# Shaping a minibinder against an Oligella OmpA family protein

The target is an OmpA family protein from Oligella, possibly just one domain of it. Its binding site is a patch of loops and helices that mixes hydrophobic and charged side chains.

Target sequence: MKKITYIGRLAVTSGFLLVLVGCANLRDVDHRWCAEEEVVAHHEVISLQADALFAFDGGTMDDMQLEGKKQLDNLAISLPEAYASIEHIVIEGHTDRLGAVQYNQRLSQVRAETVKSYLQQKGVNAPMTAVGYGASNPVSTGCIGTRATDELIKCLQVDRRVNVEVKGIKKE

Starting minibinder, 83 residues long: MVERYLREYPRIRRRFRRMVDDPDTPEEIRARAEYALGYAGWKMNEIRSLPPEEFERQLRKFVDTYEEEVDRLERELRRARRR

This is the structural model for those sequences.
């Protein structure tokens, strides 16, 4: 059973003329009902390839690549078009499991902070948190080995990402 | 201009290799250098498969970035050794 709550708005243009009908269903013919409408927050994760966002081993604004900037520019346009309100955005940095563990943790944090800063500069005003996870949340499967070979690095490409996690109310 | 980058690339690889091969290299720096060697192997394979007009642009972009990274890692290594 679904509940939909309208947050911050009633859909009726003369809403201030409405008698508050709470959950008491004051039925008259054909136009009154009492229902709990609960607005469901939508939760969406947009995954961006780190190899497109940043130059090799880079994480700062100066290390951002044109392709990555284009993807973030498009995101900054599409979010206000898709959402009536955005409660929170979490920018998550992720690496593959190769290389240095502590360095990967720091790199993932810097990358998340850079993406957050870029989106803010492009006018995304929702509250944002930037978090680096290093290699702790892999999404690749079937990538075997421990040496940084070119085959293994290719296989792990999907782990090298920045996630933009959006929680809010979509327009409809 | 392609010839310049094709000459520079193996020179940069040797700089990373020296950090890997030096037994005094701190483990974090060694792991990053090993990663850089493997990453470049993958990246160069991708670049070799590109159409000619893309090949030169992508080769230049990667080699410049790779040199910046070896420069950065060498600075970090020098800093670590002074401690």
């Amino acid at each position: 059973m679904k509940k939909i709550t309208y947050i911050g708005r009633l859909a009726v243009t003369s809403g201030f003329l409405l008698v508050l009908v709470g959950c008491a269903n004051l039925r008259d013919v054909d136009h009154r009902w009492c229902a709990e409408e609960e607005v469901v927050a939508h939760h969406e994760v947009i995954s961006l390839q780190a190899d497109a966002l940043f130059a090799f081993d880079g994480g700062t604004m100066d290390d951002m690549q044109l392709e990555g900037k284009k993807q973030l520019d498009n995101l900054a346009i599409s979010l206000p078009e898709a959402y009536a309100s955005i409660e929170h955005i979490v920018i998550e940095g992720h690496t593959d499991r190769l290389g240095a563990v502590q360095y990967n943790q720091r790199l993932s944090q810097v990358r998340a902070e850079t993406v957050k800063s870029y989106l803010q500069q492009k006018g995304v005003n929702a509250p944002m948190t930037a978090v680096g996870y290093g290699a702790s949340n892999p999404v690749s499967t079937g990538c075997i080995g421990t040496r940084a070979t070119d085959e293994l690095i290719k296989c792990l490409q999907v782990d090298r990402r920045v996630n933009v996690e959006v929680k809010g109310i979509k327009k409809e | 201009m392609v010839e310049r980058y094709l000459r520079e690339y193996p020179r940069i690889r040797r700089r990373f290799r020296r950090m890997v091969d030096d037994p005094d290299t701190p483990e974090e720096i060694r792991a990053r250098a090993e990663y850089a060697l493997g990453y470049a192997g993958w990246k160069m394979n991708e670049i070799r498969s590109l159409p000619p007009e893309e090949f030169e642009r992508q080769l230049r972009k990667f080699v410049d970035t790779y040199e910046e990274e070896v420069d950065r890692l060498e600075r970090e290594l020098r800093r670590a050794r002074r401690r």

Every structure and binding outcome here is computed, and none is measured at the bench.

The binder begins with its second and third helices against the site, which includes the target's Phe56, Asp57, Tyr103, Asp150 and Ile153. Every swap is in the binder, and each mutant is compared with the baseline, the best design so far.

## p.Arg32Phe

Should we worry that p.Arg32Phe might harm binding? Yes, binding is predicted to worsen, and the swap is dropped.

On the binder's second helix, Arg32 rests against target Ala100 and Tyr103, near the similarly charged Arg106. Phenylalanine removes that possible repulsion and keeps Tyr103, but trades Ala100 for target Phe56 and Asp57. Binder Ala31 and Tyr35 also lose touch with target Ala100 and Gly99, respectively. The new contacts may not repay a looser hold on that loop.

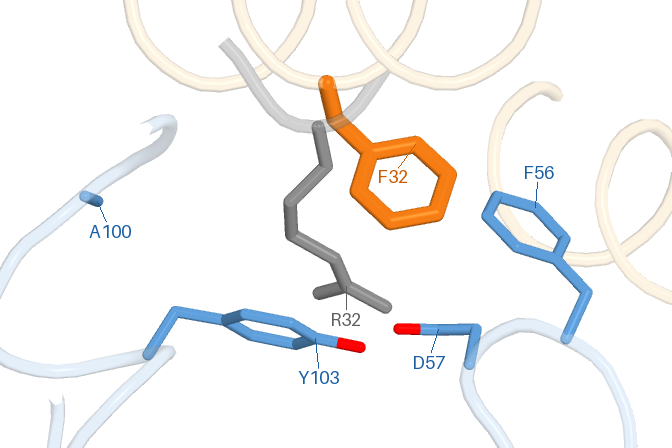
The p.Arg32Phe swap, with the old side chain gray, the new one orange, and target Phe56, Asp57, Ala100 and Tyr103 blue. In every panel, a dashed line is a polar contact in that particular model; the description keeps to bonds found in a majority of the models.

## p.Ala36Leu

How does p.Ala36Leu alter the interaction? The predicted interaction is greatly diminished, so the baseline stands.

Binder Ala36, on the second helix, sets its methyl group against target Phe56. With leucine, the binder cannot be placed reliably on the target. A larger hydrophobic group can suit an aromatic neighbour, but here there is probably no room for one.

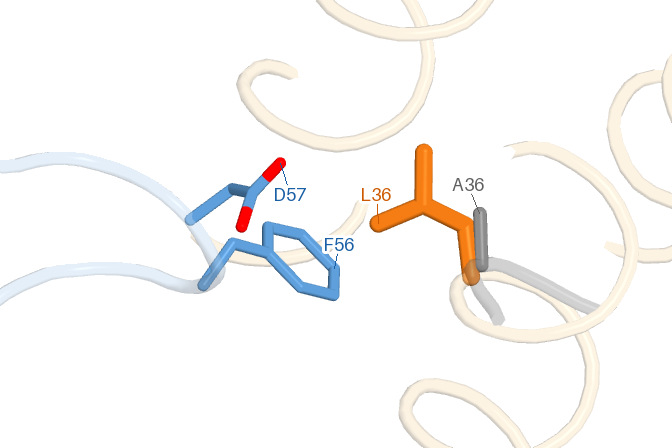
The p.Ala36Leu swap beside target Phe56 and Asp57.

## p.Tyr39Asn

Is binding gained or reduced with p.Tyr39Asn? It is sharply reduced in the prediction, and tyrosine stays.

Binder Tyr39, one helical turn further along, lies against target Phe56 and Ile153. Asparagine still reaches both, but a small polar amide presumably covers them less well than a ring. Elsewhere, binder Lys61 loses its hydrogen bond to target Gln65, and binder Arg32 is no longer near target Arg106.

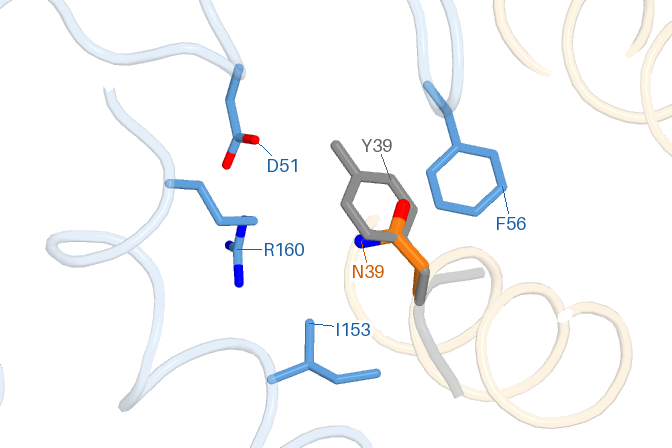
The p.Tyr39Asn swap among target Asp51, Phe56, Ile153 and Arg160.

## p.Arg32Lys + p.Tyr35Trp + p.Gly41Tyr

Is p.Arg32Lys + p.Tyr35Trp + p.Gly41Tyr affinity-enhancing, affinity-reducing or neutral? It is computed to be strongly affinity-reducing, and none of the swaps is kept.

In the baseline, binder Tyr35 nestles among target Phe56, Leu98, Gly99 and Ile153 and hydrogen-bonds to Asp96, while binder Gly41 only grazes target Asp150. The mutant yields no trustworthy complex. Losing the hydroxyl at 35, adding bulk at 41 or shortening the side chain at 32 could each contribute, and their effects cannot be separated.

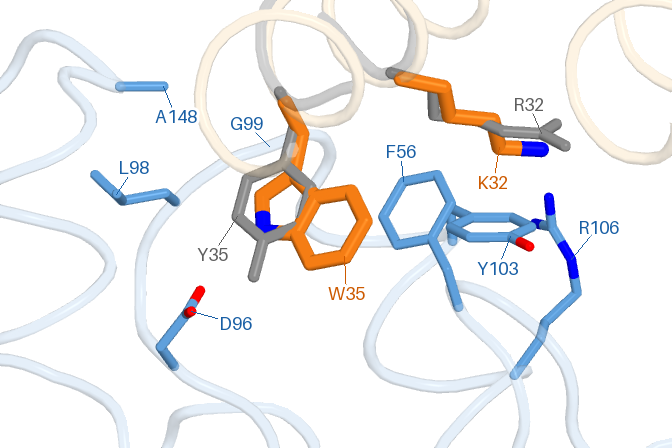
The p.Tyr35Trp and p.Arg32Lys swaps laid onto the baseline's pose, near target Phe56, Asp96, Tyr103 and Arg106.

## p.Ala36Met

Does p.Ala36Met make the binder stick better? No, predicted binding is far worse, so alanine remains.

Methionine keeps alanine's contact with target Phe56 and adds Asp57, but its neighbours rearrange. Binder Arg32 gains a salt bridge to target Asp57 and a hydrogen bond to Tyr103, binder Glu28 loses its salt bridge to target Arg106, and binder Ala31 leaves target Ala100. Together with the leucine result, this suggests that bulk at 36 disturbs the seating of the helix.

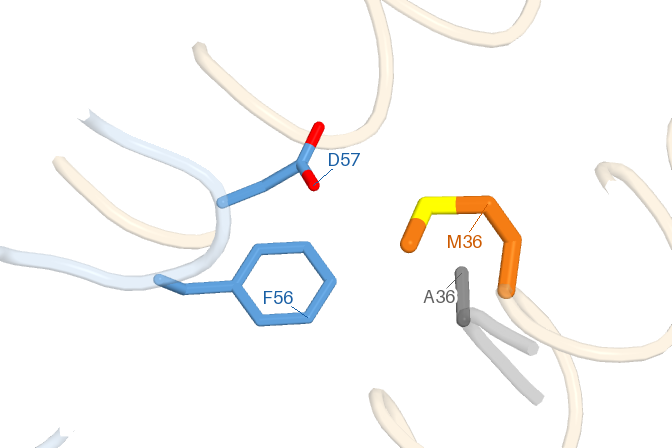
The p.Ala36Met swap next to target Phe56 and Asp57.

## p.Tyr39Arg

Is the p.Tyr39Arg mutant a stronger binder? No, it is predicted to be much weaker, and it is set aside.

Arginine might seem suited to a site rich in aspartates, but the immediate partners of binder Tyr39 are the hydrophobic target residues Phe56 and Ile153. No dependable binding arrangement emerges. Since asparagine also fares badly, the aromatic ring is probably what this position needs.

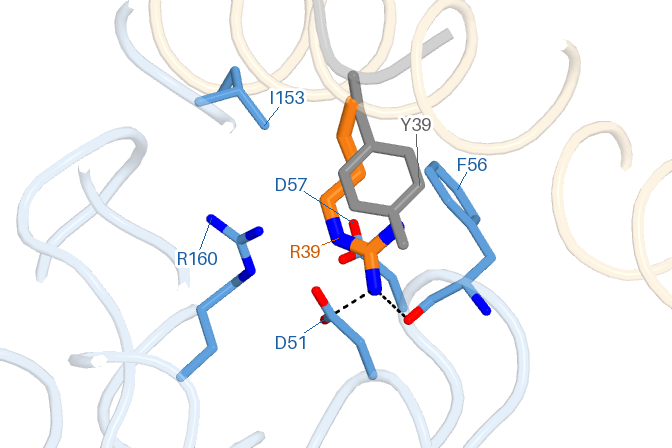
The p.Tyr39Arg swap with target Asp51, Phe56, Asp57, Ile153 and Arg160.

## p.Arg72Lys

Is there reason to fear that p.Arg72Lys spoils binding? No, it is expected to enhance it, and this mutant becomes the baseline.

On the binder's third helix, Arg72 merely brushes target Asp57. Lysine keeps the positive charge and makes a hydrogen bond to target Tyr103. Its compact amino group may fit this spot better than arginine's broad, flat tip.

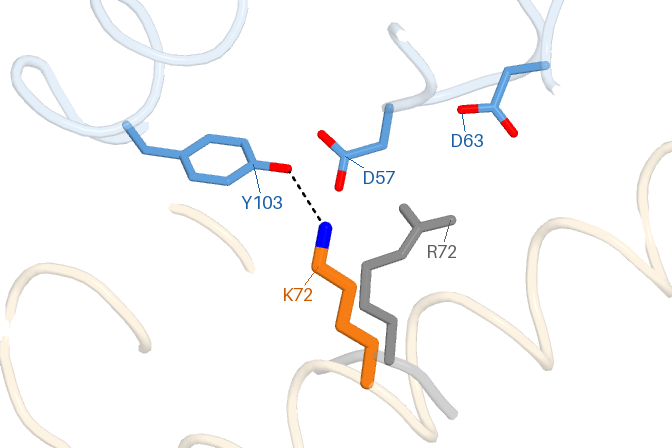
The p.Arg72Lys swap with target Asp57, Asp63 and Tyr103.

## p.Glu28Asp + p.Gly41Val + p.Glu69Ala

What does p.Glu28Asp + p.Gly41Val + p.Glu69Ala do to the interaction? The modelled interaction is enhanced, and all three swaps join Lys72 in the baseline.

Binder Glu69, on the third helix, lies against target Phe56 and Asp57, putting two negative charges together. Alanine keeps both contacts without that repulsion. Binder Val41 settles against target Asp150, which glycine hardly reaches. The shorter binder Asp28, however, gives up the salt bridge to target Arg106 and most of its contact with Ala100.

Some neighbouring packing is lost too, and binder Glu68 comes near the like charge of target Asp63. Charge relief at 69 and packing at 41 plausibly outweigh these costs, though no single swap can be credited.

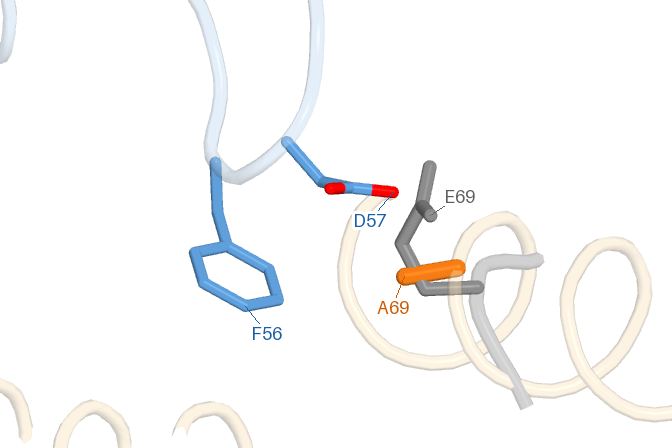
The p.Glu69Ala swap beside target Phe56 and Asp57.

## p.Asp24Glu

Do we gain or lose binding with p.Asp24Glu? Neither: predicted binding is about the same, and the baseline is retained.

Position 24 lies in a binder loop, where neither acid makes lasting contact with the target. A slightly longer side chain of the same charge probably has little to act on.

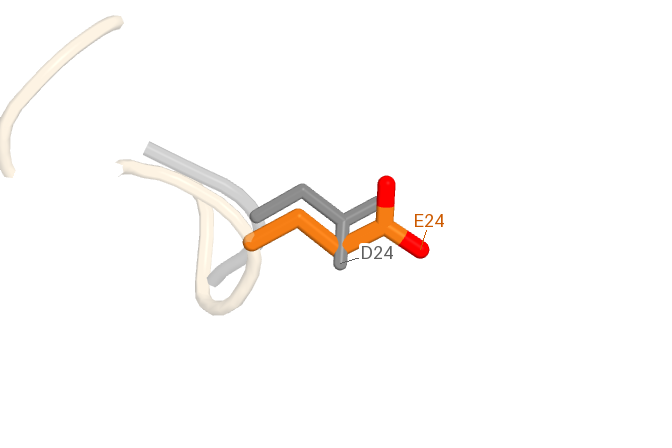
The p.Asp24Glu swap, with no target residue near enough to draw.

## p.Arg32Leu + p.Ala36Val + p.Trp42Lys

How would you classify the effect of p.Arg32Leu + p.Ala36Val + p.Trp42Lys on affinity? It is predicted to be heavily affinity-reducing, and the mutant is discarded.

In the baseline, Trp42 on the binder's second helix spreads across target Asp51, Asp150, Ile153, Lys154 and Gln157. Lysine offers those aspartates an opposite charge but lacks the wide ring. Valine adds branching at the apparently cramped position 36, and leucine shortens the reach of 32. Any of these might explain why the mutant finds no convincing placement.

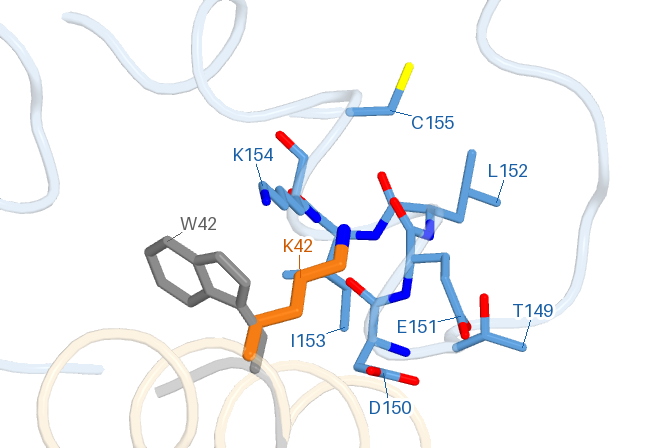
The p.Trp42Lys swap laid onto the baseline's pose, near target Asp150, Ile153 and Lys154.

## p.Arg32Lys + p.Tyr35Met + p.Lys72Tyr

Would p.Arg32Lys + p.Tyr35Met + p.Lys72Tyr help the binder hold on? No, computed binding is much worse, and the baseline is unchanged.

In the current baseline, binder Lys72 forms a salt bridge to target Asp57 as well as its hydrogen bond to Tyr103. Tyrosine cannot supply that charge, and methionine at binder position 35 cannot donate a hydrogen bond to target Asp96. These are plausible costs, but with position 32 also changed and the complex too uncertain to read, the cause remains open.

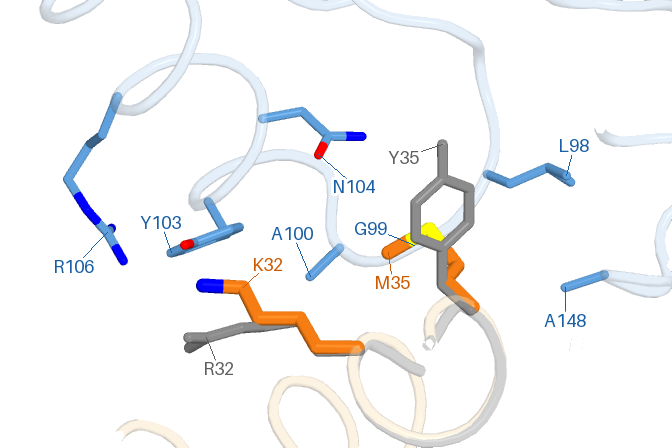
The p.Tyr35Met and p.Arg32Lys swaps laid onto the baseline's pose, near target Leu98, Ala100, Tyr103 and Arg106.

## p.Glu46Leu + p.Phe62Tyr + p.Ala69Met

Does p.Glu46Leu + p.Phe62Tyr + p.Ala69Met give a stronger binder? No, it is modelled as weaker and is not carried forward.

Binder Glu46 skims target Lys154, whereas leucine finds no consistent partner. On the binder's third helix, Tyr62 keeps the contact with target Phe56, and Met69 keeps both Phe56 and Asp57. Around them, binder Thr65 gains contact with target Phe56, binder Tyr66 loses it, and binder Asn45 loses its hydrogen bond to target Asp150. Added bulk may shift the helices, though no swap is tested alone.

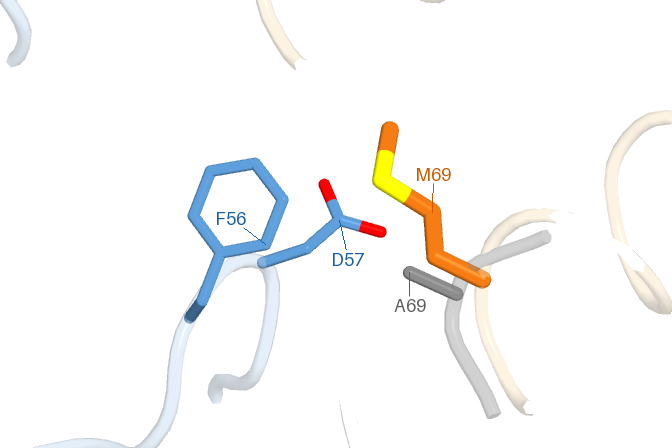
The p.Ala69Met swap with target Phe56 and Asp57.

## p.Asn45Lys

Should p.Asn45Lys make us nervous about binding? No, the prediction leaves binding roughly where it is, and asparagine stays.

On the binder's second helix, lysine turns the hydrogen bond with target Asp150 into a salt bridge. Meanwhile, binder Tyr39 loses a hydrogen bond that it makes to target Asp51 in the baseline. The two changes may cancel.

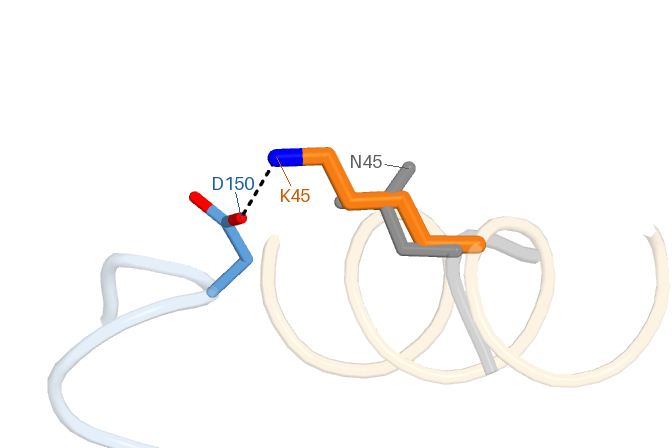
The p.Asn45Lys swap beside target Asp150.

## p.Thr25Ala

How does the interaction respond to p.Thr25Ala? It is predicted to be essentially unaltered, so the swap is not adopted.

Neither threonine nor alanine at this binder loop position steadily engages the target, which probably explains the indifference.

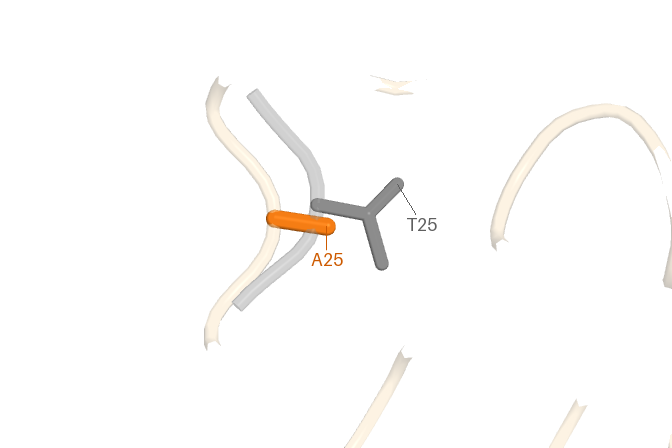
The p.Thr25Ala swap, with no target residue close enough to show.

## p.Arg32Asp + p.Tyr66Phe + p.Lys72Glu

Does binding rise or fall with p.Arg32Asp + p.Tyr66Phe + p.Lys72Glu? It is predicted to fall steeply, and the baseline holds.

With no credible complex for the mutant, we must reason from the old contacts. Binder Glu72 would face target Asp57 with a like charge. Binder Asp32 might attract target Arg106, but lacks arginine's length for lying along Ala100 and Tyr103. Binder Phe66 keeps a ring for target Phe56 while losing a hydroxyl. The charge reversals are likely suspects, though neither is isolated.

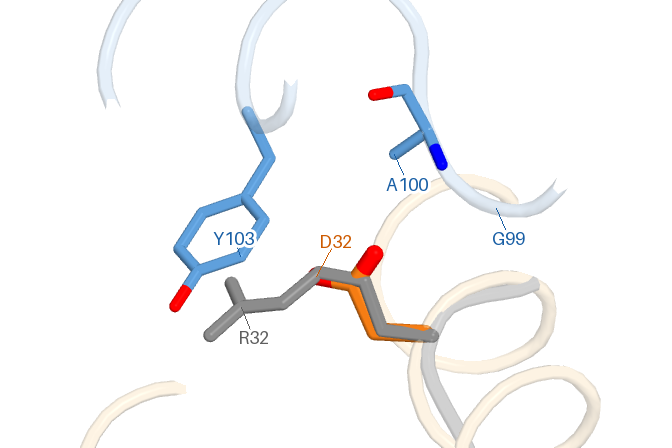
The p.Arg32Asp swap laid onto the baseline's pose, near target Gly99, Ala100 and Tyr103.

## What this target wants

The best design carries p.Glu28Asp + p.Gly41Val + p.Glu69Ala + p.Arg72Lys. It is predicted to bind far better than the starting design, with a confidently modelled interface.

Final sequence: MVERYLREYPRIRRRFRRMVDDPDTPEDIRARAEYALGYAVWKMNEIRSLPPEEFERQLRKFVDTYEEAVDKLERELRRARRR

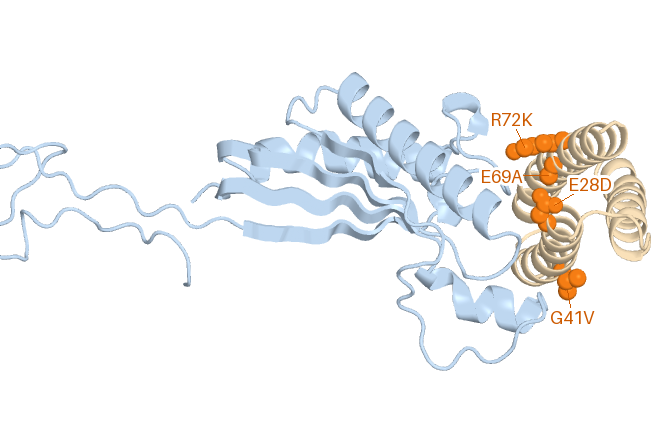
The whole final complex, with the target pale blue, the binder pale orange and the side chains that differ from the start as orange spheres.

The predictions favor a binder that surrounds target Phe56 and Ile153 with aromatic rings: Tyr35, Tyr39 and Trp42 from the second helix, and Phe62 and Tyr66 from the third. The evidence is most direct for Tyr39, as the others change only in combination. Among those rings, they favor a small alanine at binder position 36 and, less certainly, at 69.

Around this core, they favor binder Lys72 between target Asp57 and Tyr103, binder Arg32 along target Ala100 and Tyr103, and either asparagine or lysine at 45 facing target Asp150, with binder Val41 possibly helping. The modest swaps at binder loop positions 24 and 25 matter little. The things to avoid are bulk at 36, loss of the ring at 39, phenylalanine at 32 and, probably, any negative charge facing target Asp57.